Client: Which surface of the target, a DUF960 domain-containing protein from Eubacteriales, does this antibody Fv cover? These are the sequences.
Target: MFDKERYITRGIMEQINPLIYLILWEMLDEKDVEEKDYLQVFDLKISEEEEGLQEIIHTQEKYNNSMKFYTNFGVNAKVYVIDTGESETMFLEGEL
Starting design, heavy then light chain: VH: QVQLVQSGAEVKKPGASVKVSCKASGYTFTWLFMHWVRQAPGQGLEYMGWIIASSGNTNYAQKFQGRVTMTRDTSISTVYMEVRRLRSDDTAVYYCATDTIESDVWGQGTLVTVSS VL: DIVMTQSPSSLSASVGDRVTITCRASQNVSYFLHWYQHEPGKAPKLLIYAASFLQGGVTSRFSGSGSGTDFTLTISTLQPEDFATYYCLQSLIRSSTFGGGTKVDIK

Predicted starting complex, target first:
Amino acid sequence: MFDKERYITRGIMEQINPLIYLILWEMLDEKDVEEKDYLQVFDLKISEEEEGLQEIIHTQEKYNNSMKFYTNFGVNAKVYVIDTGESETMFLEGEL
Amino acid sequence: QVQLVQSGAEVKKPGASVKVSCKASGYTFTWLFMHWVRQAPGQGLEYMGWIIASSGNTNYAQKFQGRVTMTRDTSISTVYMEVRRLRSDDTAVYYCATDTIESDVWGQGTLVTVSS
Amino acid sequence: DIVMTQSPSSLSASVGDRVTITCRASQNVSYFLHWYQHEPGKAPKLLIYAASFLQGGVTSRFSGSGSGTDFTLTISTLQPEDFATYYCLQSLIRSSTFGGGTKVDIK
């Protein structure tokens, strides 16, 4: 899984800064994930306690990882990546 | 089309202070962070810290804690960086820069020379 | 603060050479490692961001790889304008840190 053509939806393109969604692809590609589920979940949260700090929580069944970084382009969103067998698509919650 | 224009070169004596300005033009303050970096003669780049223009919140690299103060005046789109108790090894070109990732914009640099 | 160790500190190369520069972080910085080119008298220029992504307007002769603690910048075919000093920068934690730099000189 996750070795196919990659797409992002218009919603992602319009609402998520390119640096952030590129980092989501990198988190998905991390070698420490032994078995990738067909659905990957990313919770994007701007820290309420530290200005300018973006937090990302990446989850799938039996795997959890997180990342924090400072950015001017922070966003609150839930983002999914799904492997349909033919393609891999990143989309916003509620979009598909 | 953001430009950062810094104040001019300065010559100071040891023990004095210097305050360098960095004015953003061609765009409003939509970026949160303004970074400061310096390079002493014959040395590498050295990160000094950042200020969030909208709030005035700051973070200083450990080496500069206690000697550096960053402030801003949002009415003129300007941030300031002050180094106190100057030493000869503070001689450097000082740069302001925006966020490195989407808008890699640097000021032209300000030479500060500290000599007796 | 995170310490960034660059290798080598300097190198000599000819036009057309492949150049490889490494950077090691004292702790995991994930993908938040960026590469800058710096010429004396000019501001630094971003080449590669997030370990491997080419900044807009930068020639594809530059490439980056790595994650976590070990990172590499490669110049595939060195050109006259590439003789400069190269720095890595980590941006994961509150206080960014530059590596010590790698000076690339004409052989």

Consultant: It covers one face of a helix, where L19, L22, I23 and E26 point at the light chain, and the neighboring strand M67 to Y70. Two loops complete the site: acidic E50 and E51 with G52, and T71 to F73. The heavy chain sits mainly over the loops. Residues are numbered sequentially along each chain. All the structures and effects discussed here are inferred by a structure prediction model, by comparing its interface scores; none is measured.

Client: Start with light R94K, in CDR-L3. R94 forms a salt bridge with target E50 and packs against Y70. What does lysine do?

Consultant: Computed binding stays about level, so the parent is unchanged. K94 keeps both the salt bridge and the Y70 contact. Positive charge is probably what matters most here, and both side chains carry it.

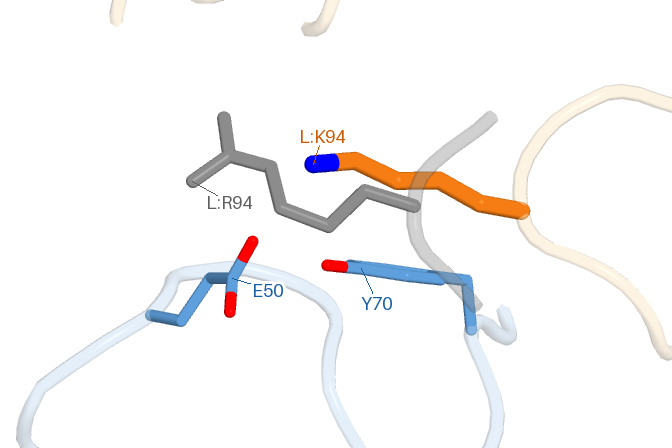
Light R94K beside target E50 and Y70, with the old side chain in gray, the new one in orange and the target's residues in blue. Dashes in these pictures mark polar contacts in a single prediction; the text counts only contacts that most of the models share.

Client: Next is a double mutant in CDR-H3: heavy D99E and I101W. D99 packs on target N72, while I101 has no steady contact with the target. What happens?

Consultant: This mutant is a far better predicted binder and becomes the parent, carrying both mutations. W101 now packs on Q15, I16, N17, P18 and F73. E99 contacts F73 and hydrogen-bonds to N72 through its own backbone, and nearby heavy T98 also hydrogen-bonds to N72. The broad new contact of the large aromatic tryptophan is a likely reason, though the two mutations are not separated.

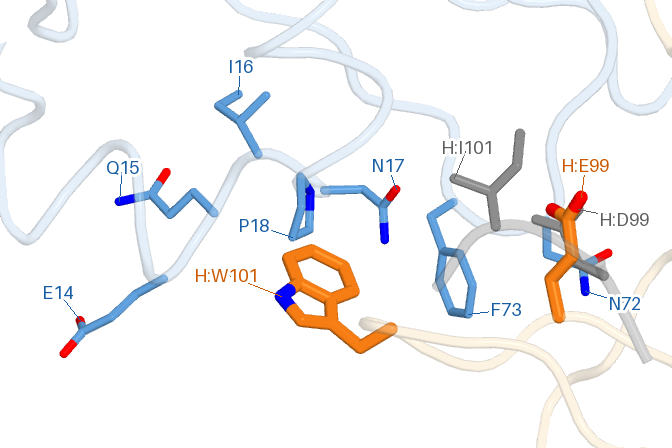
Heavy I101W and D99E near target E14, Q15, I16, N17, P18, N72 and F73, with the old binder laid onto the new pose.

Client: Now heavy F33M in CDR-H1 together with light Y31F in CDR-L1. F33 packs on target G52, Y70, T71 and N72, and its backbone hydrogen-bonds to N72. Y31 packs on E26.

Consultant: The pair is predicted to weaken binding greatly, so the parent stays. M33 keeps the backbone bond but packs only on Y70. F31 reaches L22 and I23 as well as E26. The whole pose shifts, and light R94 loses its salt bridge with E50. Methionine lacks the aromatic ring of phenylalanine, which may contribute, but the mutant can't say which mutation does the damage.

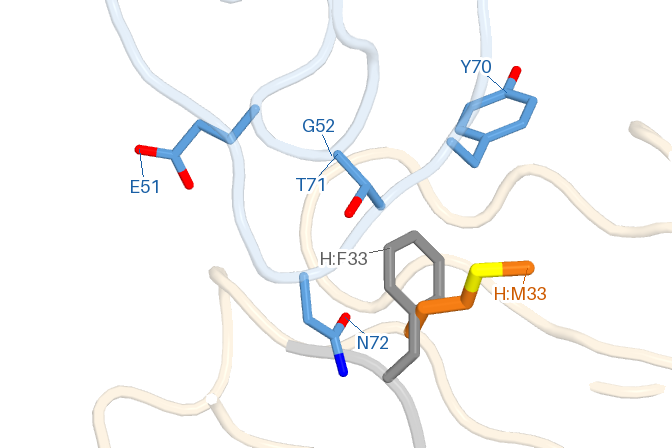
Heavy F33M near target E51, G52, Y70, T71 and N72.

Client: What if threonine replaces two neighbors in CDR-H1, heavy L32T and F33T? L32 packs on target N72, and F33 has the contacts just described.

Consultant: Computed binding goes down sharply, and the parent is kept. The model can't settle on a placement for this mutant, so no new contacts can be read from it. Threonine is smaller and more polar than either original residue, so lost hydrophobic contact is a plausible cause.

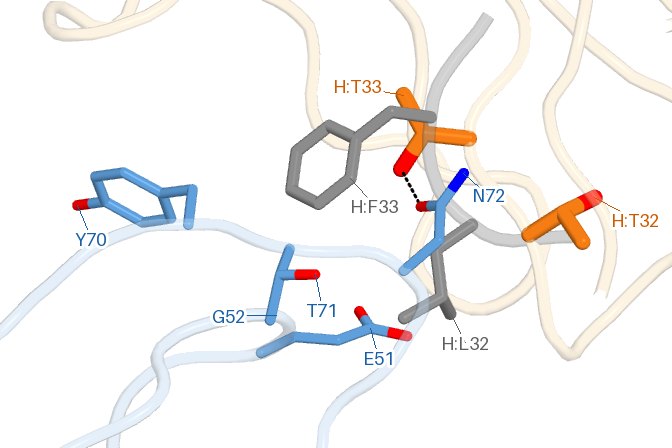
Heavy F33T and L32T near target E51, G52, Y70, T71 and N72.

Client: Then heavy W101N, with light S30Y in CDR-L1. W101 packs on Q15, I16, N17, P18 and F73 of the target; S30 makes only slight contact with M67.

Consultant: It is expected to reduce affinity by a wide margin, so the parent holds. N101 touches only F73. Y30 does gain contacts with I23, E26 and M67, and other light-chain residues add a few more. These apparently don't make up for replacing a large aromatic side chain with a small polar one.

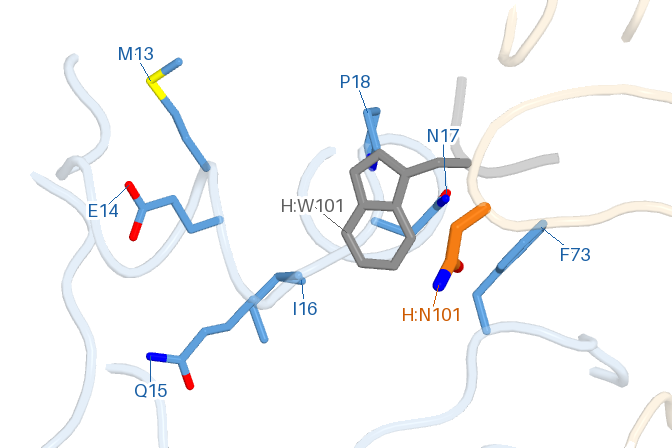
Heavy W101N near target M13, E14, Q15, I16, N17, P18 and F73.

Client: Consider two isoleucine-to-serine mutations, heavy I52S in CDR-H2 and light I93S in CDR-L3. I52 packs on target E51, and I93 has no steady contact.

Consultant: Together they are computed to be favorable, and both enter the parent. S52 hydrogen-bonds to E51, while S93 only grazes Y70. Heavy E99 also gains hydrogen bonds to T71 and to the backbone of N72, although F33 no longer packs on N72. A small polar side chain plausibly suits charged E51 better than a greasy one, but the gain belongs to the pair.

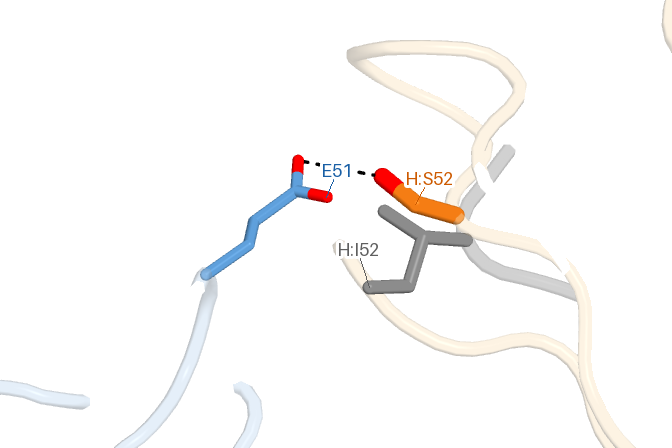
Heavy I52S beside target E51.

Client: With that parent, what about light Y31K plus light R94K? Y31 now packs on target I23, E26 and E30 and hydrogen-bonds to E30. R94 still bridges to E50 and packs on Y70.

Consultant: There is no real change in predicted affinity, and the parent stays. K31 still packs on I23 and E26 but loses E30, and it shows no salt bridge to either glutamate. K94 keeps both of its contacts. Any pull between lysine's positive charge and the acidic helix may simply offset the lost tyrosine contacts.

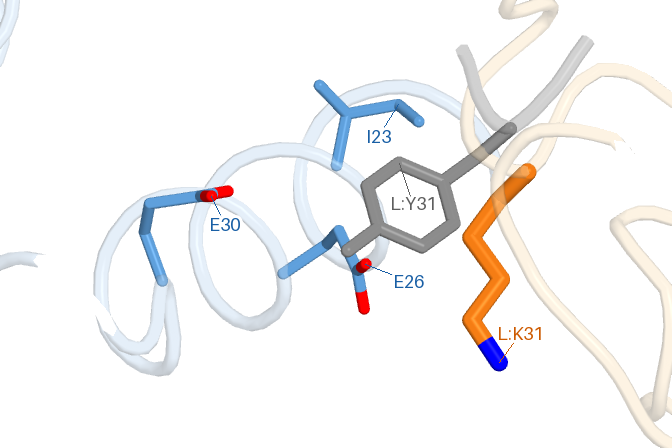
Light Y31K near target I23, E26 and E30.

Client: And light Y31I by itself, from the same starting contacts?

Consultant: Isoleucine is predicted to strengthen binding, and Y31I joins the parent. I31 packs on L22, I23 and E26, giving up E30, and light S67 gains a hydrogen bond to E26. Since this is a single mutation, the effect is its own. A compact hydrophobic side chain probably suits L22 and I23.

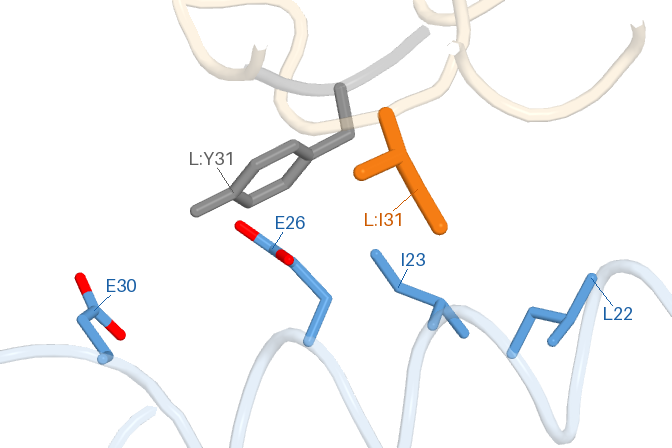
Light Y31I near target L22, I23, E26 and E30.

Client: Does light R94K behave differently in this parent? R94 now hydrogen-bonds to target Y70, besides packing on it and bridging to E50.

Consultant: No, the computed effect is again close to neutral, and the parent keeps its arginine. K94 loses the hydrogen bond to Y70 but retains the packing and the salt bridge, which fits the view that the positive charge matters most.

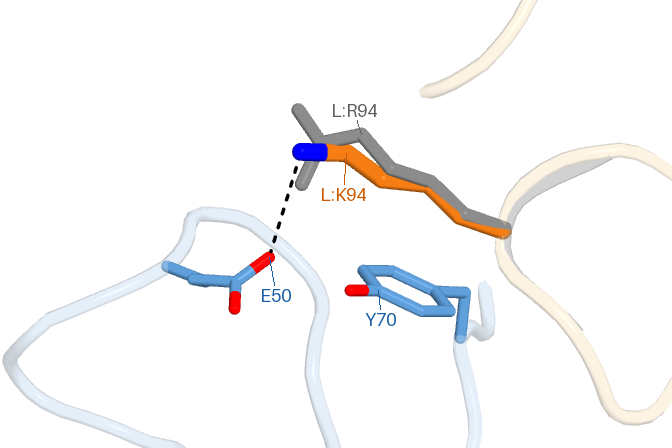
Light R94K beside target E50 and Y70.

Client: Try charge in the heavy chain: S52R and W101E. S52 hydrogen-bonds to target E51. W101 keeps its broad packing from Q15 to P18 and on F73, and its backbone hydrogen-bonds to N17.

Consultant: That mutant is a poorer predicted binder, so the parent remains. R52 does form a salt bridge with E51, but E101 packs only on F73, and heavy L32 loses E51 and N72. The likeliest reading is that the new salt bridge can't pay for the lost tryptophan surface, though the mutations are tested only together.

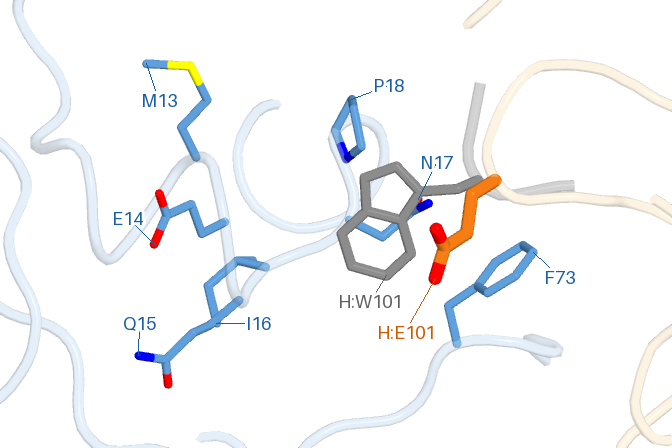
Heavy W101E near target M13, E14, Q15, I16, N17, P18 and F73.

Client: Perhaps a gentler swap: heavy W101Y, with N57H in CDR-H2. N57 hydrogen-bonds to target E51, and W101 is as before.

Consultant: Even so, computed binding falls steeply, and the parent stands. H57 keeps its bond to E51. Y101 packs on N17, P18 and F73 and hydrogen-bonds to the backbones of I16 and N17, but it no longer packs on Q15 or I16. Heavy E99 also loses its contacts with N72. Tyrosine's smaller ring may fill the site less well, yet so large a drop is only partly explained by these contacts.

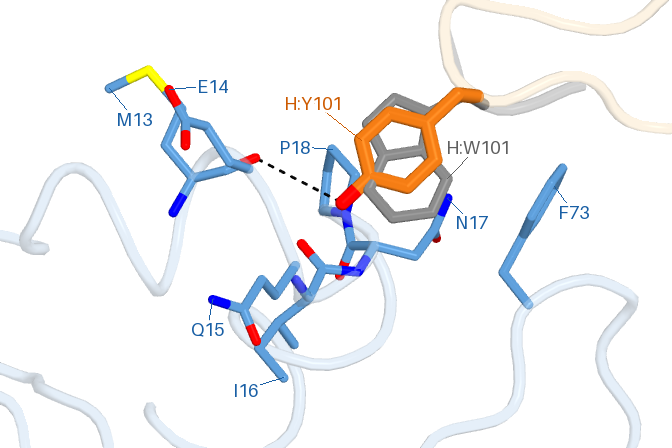
Heavy W101Y near target M13, E14, Q15, I16, N17, P18 and F73.

Client: On the light chain, take F53L in CDR-L2 and L92F in CDR-L3. F53 packs on target L22, and L92 lightly touches M67, K68, F69 and Y70.

Consultant: The combination is computed to be unfavorable, and the parent is retained. L53 still packs on L22, but F92 makes only slight contact with K68, and light Y49 loses L22. Leucine is smaller than phenylalanine and has no ring, which may loosen this patch. The contacts don't show which mutation costs more.

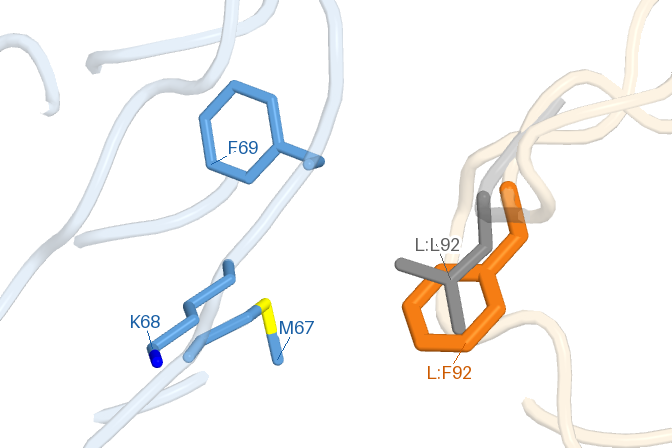
Light L92F near target M67, K68 and F69.

Client: What does heavy L32D do alone? L32 packs on target E51 and N72.

Consultant: It is expected to reduce affinity, leaving the parent as it is. D32 keeps N72 but loses E51, while heavy F33 picks up E51 and gives up Y70. A negative side chain near the negative E51 is probably unwelcome.

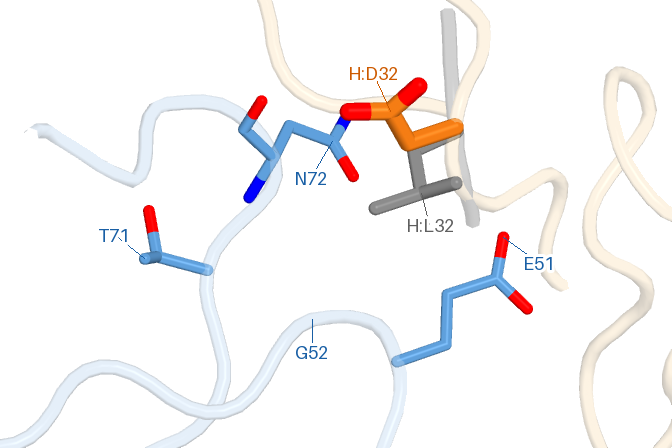
Heavy L32D near target E51, G52, T71 and N72.

Client: And heavy L32D combined with light F53L? The old residues touch E51 and N72, and L22, respectively.

Consultant: The predicted loss is large, bigger than for L32D alone, and the parent stays. D32 now barely reaches N72. L53 keeps L22, but heavy F33 loses T71, and both T98 and E99 lose hydrogen bonds to N72. The comparison suggests that F53L adds a cost of its own, perhaps through its smaller size.

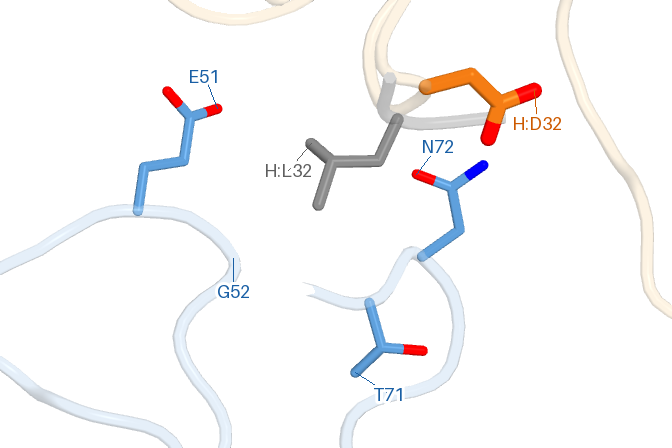
Heavy L32D, from the mutant that also carries light F53L, near target E51, G52, T71 and N72.

Client: Would an aromatic residue work there, heavy L32Y, alongside light S93G? L32 packs on E51 and N72; S93 only brushes Y70.

Consultant: Predicted binding weakens here too, and the parent is kept. Y32 packs on N72 and F73 but not E51. Heavy F33 gains E51 while losing Y70 and T71, and T98 loses its bond to N72. G93 still brushes Y70. The bulkier tyrosine may disturb F33, although S93G could also contribute.

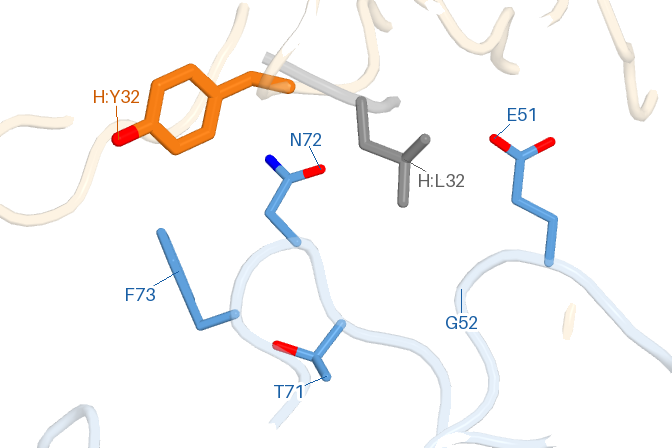
Heavy L32Y near target E51, G52, T71, N72 and F73.

Client: So which design comes out best overall?

Consultant: The current parent, with heavy I52S, D99E and I101W and light Y31I and I93S. It is a far better predicted binder than the starting design.
Best design, heavy then light chain: VH: QVQLVQSGAEVKKPGASVKVSCKASGYTFTWLFMHWVRQAPGQGLEYMGWISASSGNTNYAQKFQGRVTMTRDTSISTVYMEVRRLRSDDTAVYYCATETWESDVWGQGTLVTVSS VL: DIVMTQSPSSLSASVGDRVTITCRASQNVSIFLHWYQHEPGKAPKLLIYAASFLQGGVTSRFSGSGSGTDFTLTISTLQPEDFATYYCLQSLSRSSTFGGGTKVDIK

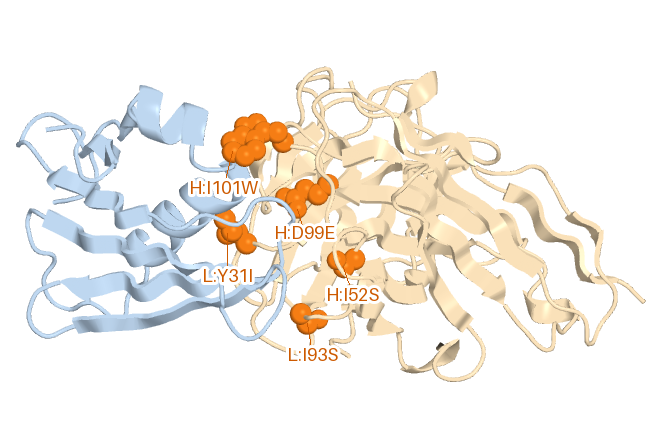
The whole complex, with the target in pale blue, the binder in pale orange and the side chains that differ from the start as orange spheres.

Client: What does this target want from a binder?

Consultant: Above all, the predictions favor tryptophan at heavy 101, spread over Q15 to P18 and F73. Asparagine, glutamate and tyrosine all accompany losses there, though always with a second mutation. At heavy 33 they favor phenylalanine against G52, Y70 and T71; methionine and threonine fare badly, also in company.

Heavy 32 suits leucine. Aspartate loses by itself, so negative charge beside E51 is best avoided. Around E51, small polar side chains such as S52 look useful, though that serine arrives with I93S. Glutamate at heavy 99 fits the N72 loop, but its gain is not separated from that of W101.

On the light chain, position 31 favors a compact hydrophobic residue against L22 and I23, the clearest single gain. Position 94 needs a positive charge for E50, and arginine and lysine serve about equally. Position 53 seems to prefer phenylalanine over leucine on L22. In general, avoid trimming the large hydrophobic contacts in exchange for one new polar bond.